The starting design is an antibody Fv whose heavy and light variable domains sit against a DUF2591 domain-containing protein from Paraburkholderia. Every structure and outcome here is a computer prediction, and none has been measured in a laboratory.

Target sequence: MNVVELTGADLDYWVARAEGYDAEVIAMHGWRYCRIDVPYHGYQVYEPTQNEMLAARIMQKHFYTVGPAPLEDQNEHGGALRVWMAEAQMNPGFHGLCKADSPWVAICRLRVAEAFWGR

Starting design: VH: QVQLQQSGPELVKPGASVKISCKASGYNFTNYPISWVKQRPGEGPEWIGRIMPSNGDSSSTGKFKDKATLTADKSSNTAYIHLSSLTSEDSAVYFCARFDPLTFEDYWGQGTTLTVSS VL: DIQMTQSPASLSASVGEAVTITCRLSENVGIELAWYQQKQGKSPQLLVYRASNLAEGVPSRFSGSGSGTQFSLKINSLQPEDFGTYYCQHSDDKTVTFGGGTKLEIK

A model of the two together, with the target as the first chain:
């Protein structure tokens, strides 16, 4: 699994797996959805890459640092301020960071990297 | 109850533009994409594209890139397809559609007939 | 681009007969294939999703099967209301493709 290339519903799926949900990806009408089966509540759409509240809950639960990437990383994109970074600083077994053009995607990639580290 | 209500039939001249609407009700419009389909008389459905209302993310086939523009108005729960530089080849019924991944239910508008005639 | 070939293009059958419609794709799509029924003047209606699952309210005389590149829709004990045109359909995250259709006429 190459975390740095995960996006969209595939990334949503692996975040769901990381959080312990029973998840699947469905494609219809030109869109791919991730859904989870929540005990006593049934199926729910699970899109932390696009749902800032879900992404923020993941960040809080796992004590991630999130913010703009350093200026040298912005220079790789012509100097535009578009790159975000998420970092796991409080987990003694895992010291990682992930970058994306979205803070929510960066958080999601970091969660998957942390959960499946060495696998 | 999920409903997709489309605007009425259109009769237009070649070279003109038209905007067809699809008003959604009975679900959270911003969270589900709306798809658009063209169907000429005697032919099968042809997918044009889709738009996600929450962020405006759209995708369409190359055939429709210069013909159709998809937009969504979150405040009125309405999706639109704008068709430009109309020719007789654009005469068709146009459908909007939405899929529910939680129930595997499929919802279609009633269709809007577009006739492009001199 | 996925090529989808539906056969037969048209079909006549009597009430009570069984018919089978096939859809062949140029690429392996796993089970991600749907079947639609369309009656003249109406929007398409979903019959089968993910190859073999019947949509809500679809009679059990309809069944879908297949995986990979070849899929079938079978209608057992054909009824008068089953006439119309049938389409297979595949979707990914950016495109939707419909088959060319099978027109079913009841004798």
């Amino acid at each position: 699994m190459n975390v740095v290339e995960l996006t969209g519903a595939d990334l949503d799926y692996w975040v769901a797996r990381a959080e312990g949900y029973d998840a699947e990806v469905i494609a219809m009408h030109g869109w791919r959805y991730c859904r989870i089966d929540v005990p006593y509540h049934g199926y729910q759409v699970y899109e932390p890459t696009q749902n800032e509240m879900l992404a923020a809950r993941i960040m809080q639960k796992h004590f991630y640092t999130v913010g703009p990437a350093p200026l040298e990383d912005q220079n790789e994109h012509g100097g535009a301020l578009r790159v975000w970074m998420a970092e796991a600083q409080m987990n003694p077994g895992f010291h990682g960071l992930c970058k994306a053009d979205s803070p929510w995607v960066a958080i999601c990639r970091l969660r998957v990297a942390e959960a499946f580290w060495g696998r | 109850q999920v409903q997709l209500q489309q605007s009425g039939p259109e009769l237009v001249k070649p070279g003109a533009s038209v905007k067809i609407s699809c008003k959604a009700s009975g679900y959270n419009f911003t969270n589900y994409p709306i798809s658009w389909v063209k169907q000429r008389p005697g032919e099968g459905p042809e997918w044009i594209g889709r738009i996600m209302p929450s962020n405006g993310d759209s995708s369409s086939t190359g055939k429709f890139k210069d013909k159709a523009t998809l937009t969504a108005d979150k405040s009125s729960n309405t999706a639109y397809i704008h068709l430009s530089s109309l020719t007789s080849e654009d005469s068709a019924v146009y459908f909007c559609a939405r899929f529910d991944p939680l129930t595997f239910e499929d919802y279609w508008g009633q269709g809007t007939t577009l006739t492009v005639s001199s | 681009d996925i090529q989808m070939t539906q056969s037969p293009a048209s079909l006549s059958a009597s009430v009570g007969e069984a018919v089978t419609i096939t859809c062949r794709l140029s690429e392996n799509v796993g089970i991600e294939l749907a079947w639609y029924q369309q009656k003249q003047g109406k929007s398409p209606q979903l019959l089968v999703y993910r190859a073999s699952n019947l949509a809500e309210g679809v009679p059990s005389r309809f069944s879908g099967s297949g995986s990979g590149t070849q899929f079938s829709l079978k209608i057992n004990s054909l009824q008068p209301e089953d006439f119309g045109t049938y389409y297979c359909q595949h979707s990914d995250d950016k495109t939707v493709t419909f088959g060319g259709g099978t027109k079913l006429e009841i004798k």

Numbering runs sequentially along each chain, with no antibody numbering scheme. Binder residues are marked heavy or light.

The Fv meets two target strands joined by a turn at H29 and G30, plus a neighbouring strand carrying Y43, Q44 and V45. Target H29 nestles among heavy S35, F99, D106 and W108 and light V96, while target M28 lies against heavy F99 and light Y36, L46 and S91. Heavy P33, R50 and M52 flank target W31. Farther out, heavy L102 rests on the neighbouring strand, and light R50 forms a salt bridge with target E24.

## Trial 1: heavy F99L

Heavy F99L is expected to hurt badly. In the starting design, this CDR-H3 phenylalanine lies against target I26, M28, H29 and Y33. Leucine stays hydrophobic but lacks the broad, flat ring that probably lets one residue span them all. The variant cannot be placed reliably, so its new contacts are unknown.

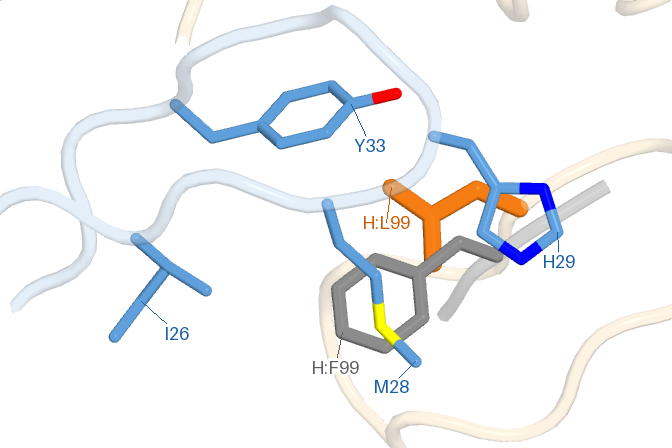
Heavy F99L near target I26, M28, H29 and Y33, with the old side chain gray, the new one orange and target residues blue. Throughout, dashed lines are the polar contacts of just the one model drawn; some don't hold up in repeat predictions, and the text doesn't count them.

## Trial 2: heavy M52W

With heavy M52W, the change is expected to hurt. The CDR-H2 methionine leans on target W31. Tryptophan could stack against that ring, but it is also bulkier and less adaptable. No trustworthy pose emerges, and the contacts leave the loss unexplained.

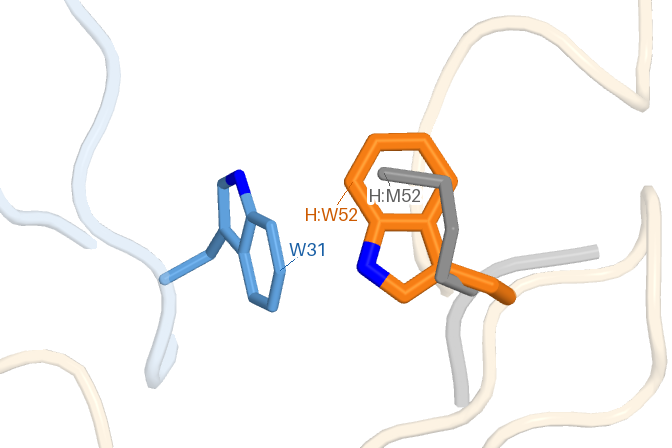
Heavy M52W beside target W31.

## Trial 3: heavy S35V and light R50I

Together, heavy S35V and light R50I are expected to hurt severely. Heavy S35 touches target H29, and light R50 pairs with target E24. Valine removes a hydroxyl beside the histidine, while isoleucine cannot form a salt bridge. The binding arrangement becomes uncertain, and either mutation could be responsible.

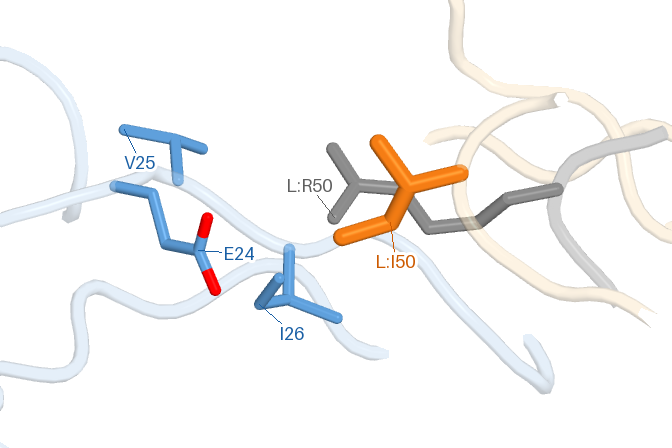
Light R50I with target E24, V25 and I26.

## Trial 4: heavy P101G and light A34K

Combining heavy P101G with light A34K is expected to hurt a great deal. Heavy P101 rests on target Y33 and makes a backbone hydrogen bond to target R35, while light A34 grazes target M28. Glycine may loosen CDR-H3, and lysine may crowd a hydrophobic spot with a charge. Without a dependable pose, both remain guesses.

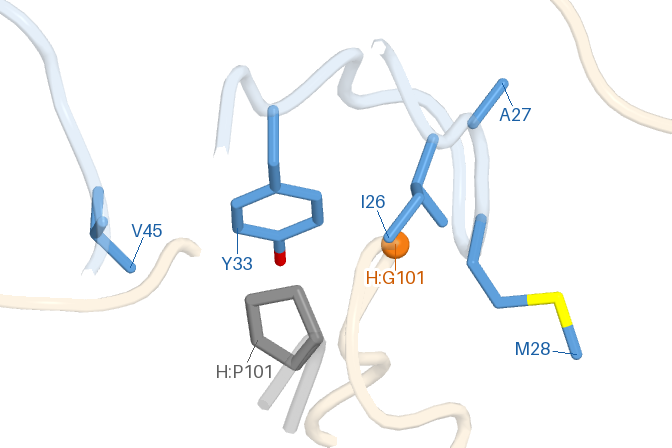
Heavy P101G laid onto the earlier design's pose, with target I26, A27, M28, Y33 and V45.

## Trial 5: heavy M52E and D106E

Heavy M52E and D106E are expected to hurt as a pair. The first puts a carboxylate where methionine met the ring of target W31. The second lengthens the acid that hydrogen-bonds to target H29. The former is the larger chemical change, but the pose is unresolved and their effects cannot be separated.

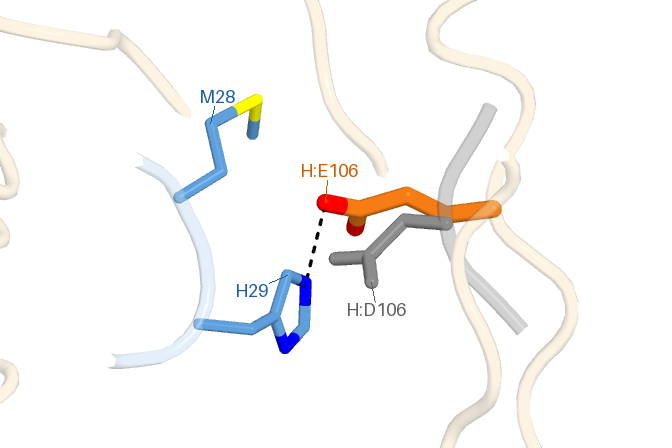
Heavy D106E near target M28 and H29.

## Trial 6: heavy P33Q and F99L

Heavy P33Q with F99L is expected to hurt heavily. Heavy P33 presents a compact, nonpolar ring to target W31 and Y33, whereas glutamine is flexible and polar. No clear pose results. Since F99L alone is already very damaging, this says little about glutamine except that it offers no rescue.

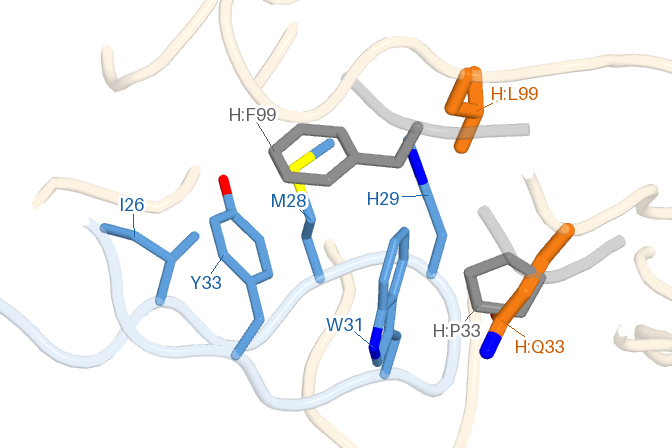
Heavy F99L and P33Q among target I26, M28, H29, W31 and Y33.

## Trial 7: heavy P33R and F99I

The pairing of heavy P33R and F99I is expected to hurt greatly. Both original residues touch target Y33. Arginine brings length and charge to that aromatic patch, and isoleucine branches close to the backbone with less reach than phenylalanine. Either might spoil the fit, and the variant has no settled placement.

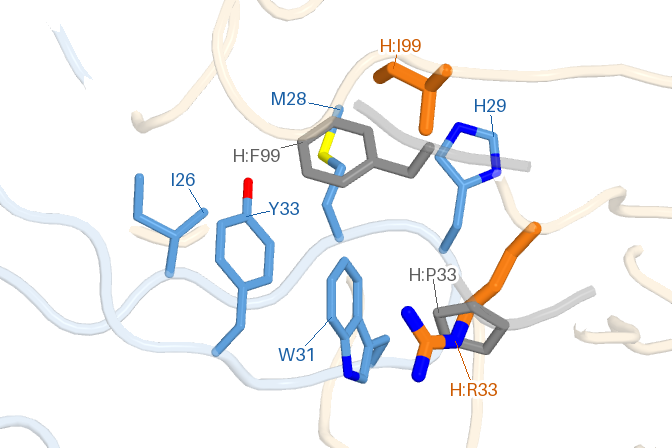
Heavy F99I and P33R with target I26, M28, H29, W31 and Y33.

## Trial 8: heavy F99V and light T95I

Heavy F99V plus light T95I is expected to hurt sharply. Valine is probably too short to cover the surface from target I26 to Y33. Light T95 only brushes target G30, so the heavy mutation is the likelier cause, although it is not tested alone and the new pose is unclear.

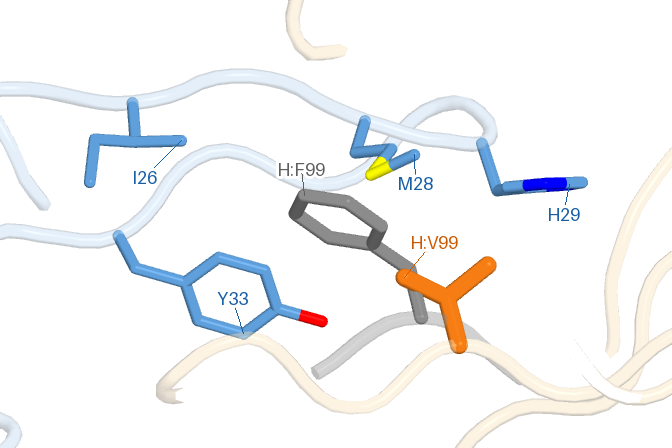
Heavy F99V facing target I26, M28, H29 and Y33.

## Trial 9: heavy Y32Q and F99L

Making heavy Y32Q alongside F99L is expected to hurt. Heavy Y32 skims target Y33 and V45, so glutamine replaces a marginal aromatic contact while leucine removes a central one. The setback is smaller than with F99L alone, but no reliable pose shows why. The starting design remains the current lead.

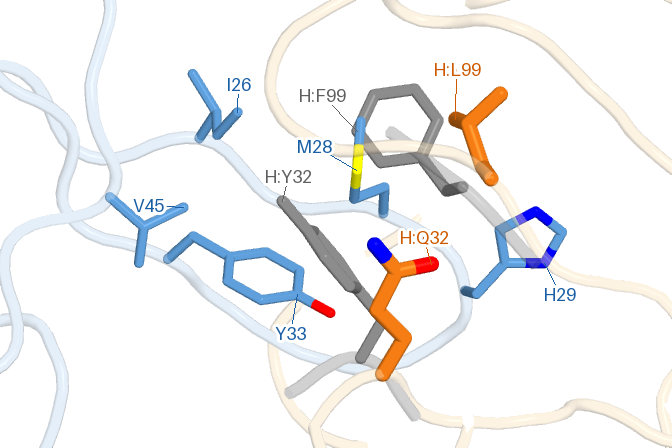
Heavy F99L and Y32Q near target I26, M28, H29, Y33 and V45.

## Trial 10: heavy M52W and L102T

Heavy M52W with L102T is expected to help, and both mutations enter the current lead. Heavy W52 keeps the contact with target W31. Heavy T102 stays against target Y43 and Q44 but leaves V45, which heavy P101 now reaches. Heavy S35 gains a hydrogen bond to the target H29 backbone, and heavy F104 reaches target M28. Meanwhile, heavy P33 loses target W31 and Y33, and heavy R50 loses its bond to target G30.

Because M52W alone was unfavorable, L102T evidently matters in this background. A small, polar side chain may suit the tyrosine and glutamine and let CDR-H3 settle. Whether threonine needs the tryptophan is untested.

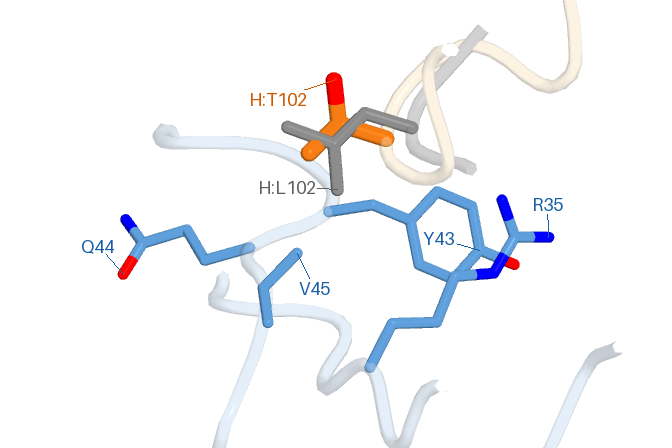
Heavy L102T with target R35, Y43, Q44 and V45.

## Trial 11: heavy R50Y and light R50H

Heavy R50Y and light R50H are expected to hurt substantially. In the current lead, heavy R50 lies along target W31. Light R50 forms a salt bridge with target E24, bonds to the V25 backbone and touches I26, though it sits near the like-charged target R35. Histidine, shorter and usually neutral, probably cannot keep that network. The pose is indeterminate, and the heavy mutation may contribute too.

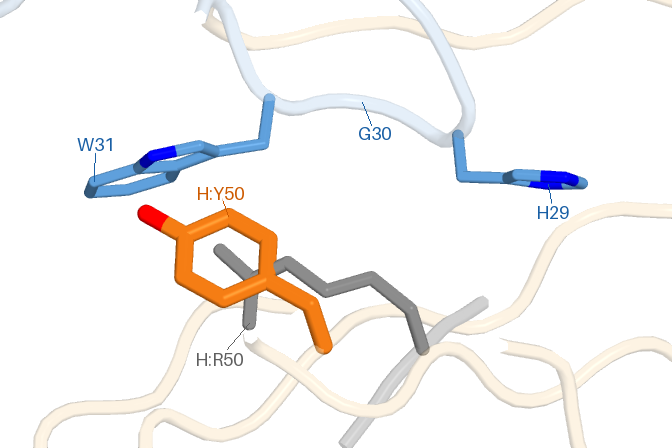
Heavy R50Y near target H29, G30 and W31.

## Trial 12: heavy F99Y

On its own, heavy F99Y is expected to hurt badly. The ring still meets target M28, H29 and Y33 and gains a hydrogen bond to Y33, but it loses I26. Heavy S35 and P101 give up their bonds to target H29 and R35. New contacts from heavy P33 and P101 to target W31, and from heavy R50 to G30, do not compensate. The added hydroxyl seems to shift a closely fitted site, so a new hydrogen bond need not be a net gain.

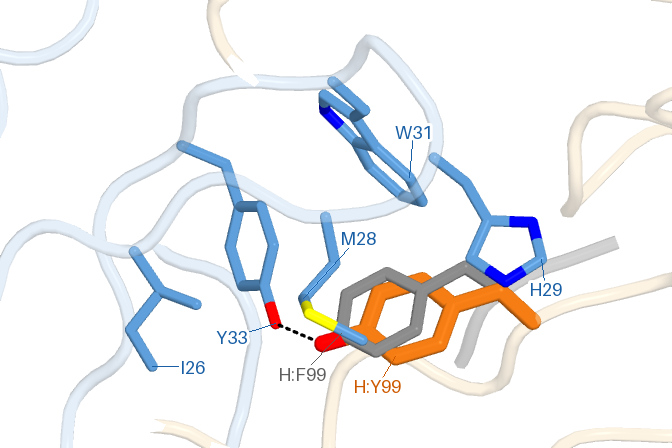
Heavy F99Y among target I26, M28, H29, W31 and Y33.

## Trial 13: heavy F99Y and light T95L

Heavy F99Y accompanied by light T95L is expected to hurt severely. Leucine adds hydrophobic bulk where threonine glances off target G30, and tyrosine again brings a hydroxyl to the patch around target M28 and Y33. This time no credible pose is found. F99Y alone could account for the large loss.

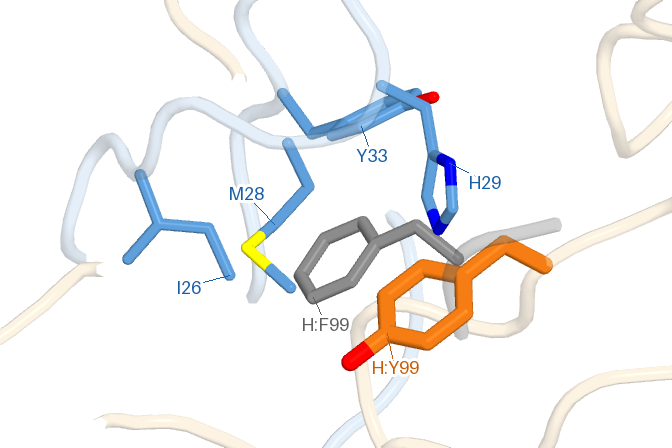
Heavy F99Y with target I26, M28, H29 and Y33.

## Trial 14: heavy R50I and P101I

Swapping in heavy R50I and P101I is expected to hurt a great deal. Heavy R50 borders target W31, while heavy P101 touches target Y33 and V45 and bonds through its backbone to R35. Isoleucine supplies neither arginine's reach and charge nor proline's backbone constraint. Either loss may matter, and the new arrangement cannot be established.

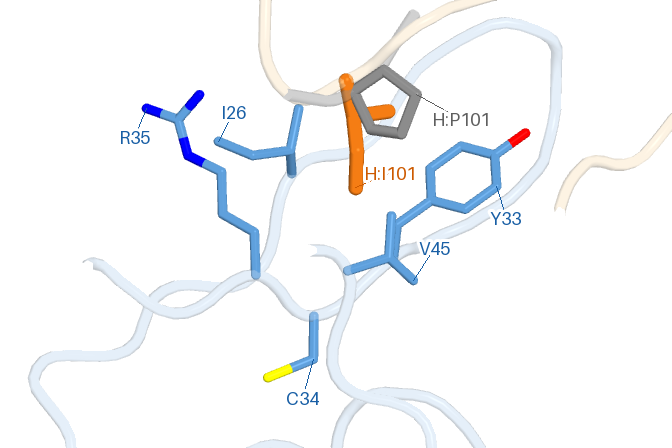
Heavy P101I near target I26, Y33, C34, R35 and V45.

## Trial 15: heavy F104L

Heavy F104L is expected to help and joins the current lead. Leucine keeps phenylalanine's contacts with target I26 and M28 and also reaches R35. Heavy P33 and F99 pick up target W31, and heavy R50 regains its bond to the G30 backbone. Heavy S35 lets go of target H29, and heavy R50 of W31. As a lone mutation, F104L earns the credit, perhaps because a smaller hydrophobic side chain lets its neighbours seat better.

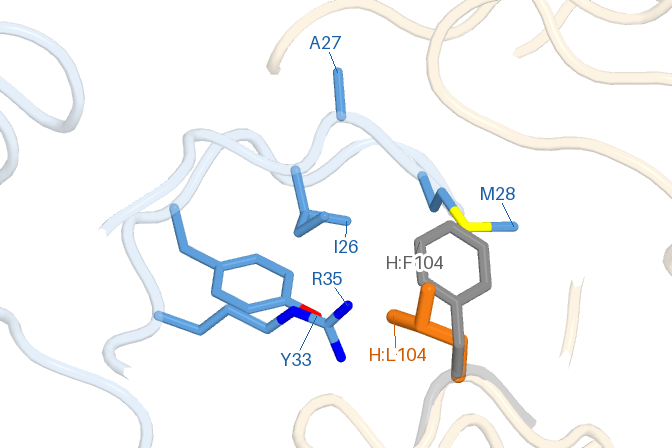
Heavy F104L with target I26, A27, M28, Y33 and R35.

## Trial 16: heavy P101L and L104I

Heavy P101L with L104I is expected to hurt greatly. Heavy L101 keeps its contact and backbone bond with target Y33 but loses W31 and V45. Heavy I104 holds target I26 and R35 but loses M28. Heavy P33 and F99 also leave target W31, and light E32 leaves A27, although heavy S35 returns to H29. Both replacements are hydrophobic, which points to shape or loop geometry without identifying the culprit.

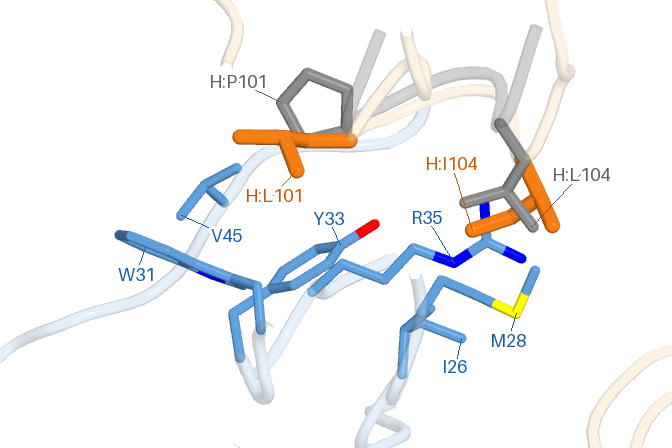
Heavy P101L and L104I among target I26, M28, W31, Y33, R35 and V45.

## Trial 17: heavy N28T and D106E

Heavy N28T and D106E are expected to help, and both are carried forward. Heavy position 28 has no lasting target contact before or after. Heavy E106 preserves the hydrogen bond to target H29, and heavy R50 gains one to that residue's backbone. The longer acid may position the turn better, but neither mutation is isolated. D106E also appeared in the unfavorable pair of trial 5, so its value may depend on its surroundings.

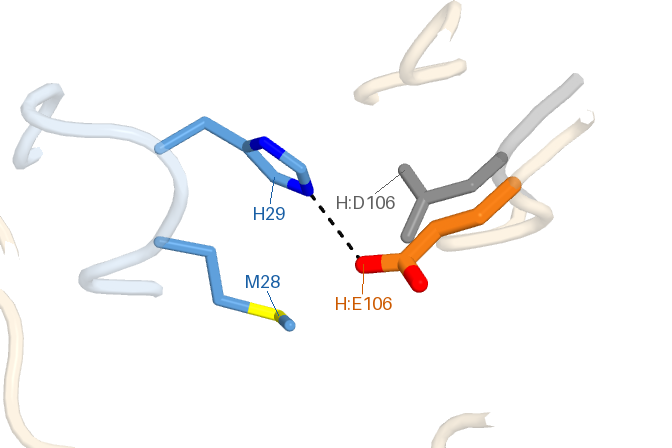
Heavy D106E beside target M28 and H29.

## The resulting design

The best design overall comes from trial 17. It carries heavy N28T, M52W, L102T, F104L and D106E with an unchanged light chain. It is predicted to be far better than the start, and its interface is modelled with confidence.

Final design: VH: QVQLQQSGPELVKPGASVKISCKASGYTFTNYPISWVKQRPGEGPEWIGRIWPSNGDSSSTGKFKDKATLTADKSSNTAYIHLSSLTSEDSAVYFCARFDPTTLEEYWGQGTTLTVSS VL: DIQMTQSPASLSASVGEAVTITCRLSENVGIELAWYQQKQGKSPQLLVYRASNLAEGVPSRFSGSGSGTQFSLKINSLQPEDFGTYYCQHSDDKTVTFGGGTKLEIK

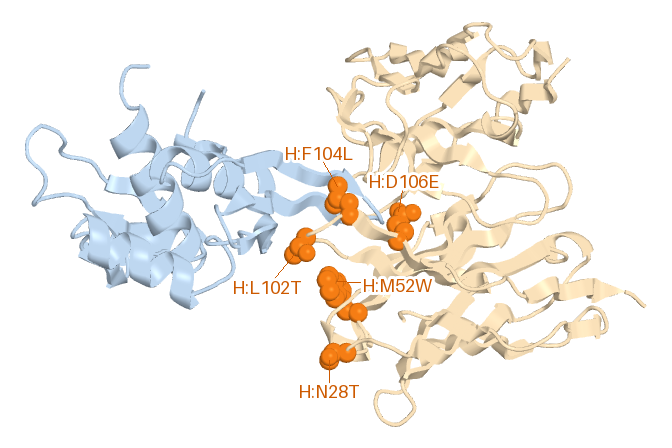
The whole final complex, with the target pale blue, the binder pale orange and side chains that differ from the start as orange spheres.

## What this target wants

The predictions favor a binder that surrounds the target's H29–G30 turn with hydrogen-bonding groups and covers its flanks with well-fitted nonpolar ones. In the final design, heavy S35 and E106 bond to target H29, while heavy R50 and light S91 hold the turn's backbone. Light R50 and E32 supply opposite charges for target E24 and R32.

The clearest preference is phenylalanine at heavy 99, against target M28, H29, W31 and Y33. Every variant with a smaller side chain or tyrosine there fares worse. Heavy 104 favors leucine over phenylalanine beside target I26 and R35. Threonine at heavy 102, by target Y43 and Q44, is favored together with tryptophan at heavy 52, by target W31.

The predictions also argue against replacing heavy P101 or R50 on either chain, though those mutations were only tried in pairs. Above all, they discourage treating hydrophobic side chains as interchangeable, or accepting a disturbed fit for the sake of an extra hydrogen bond.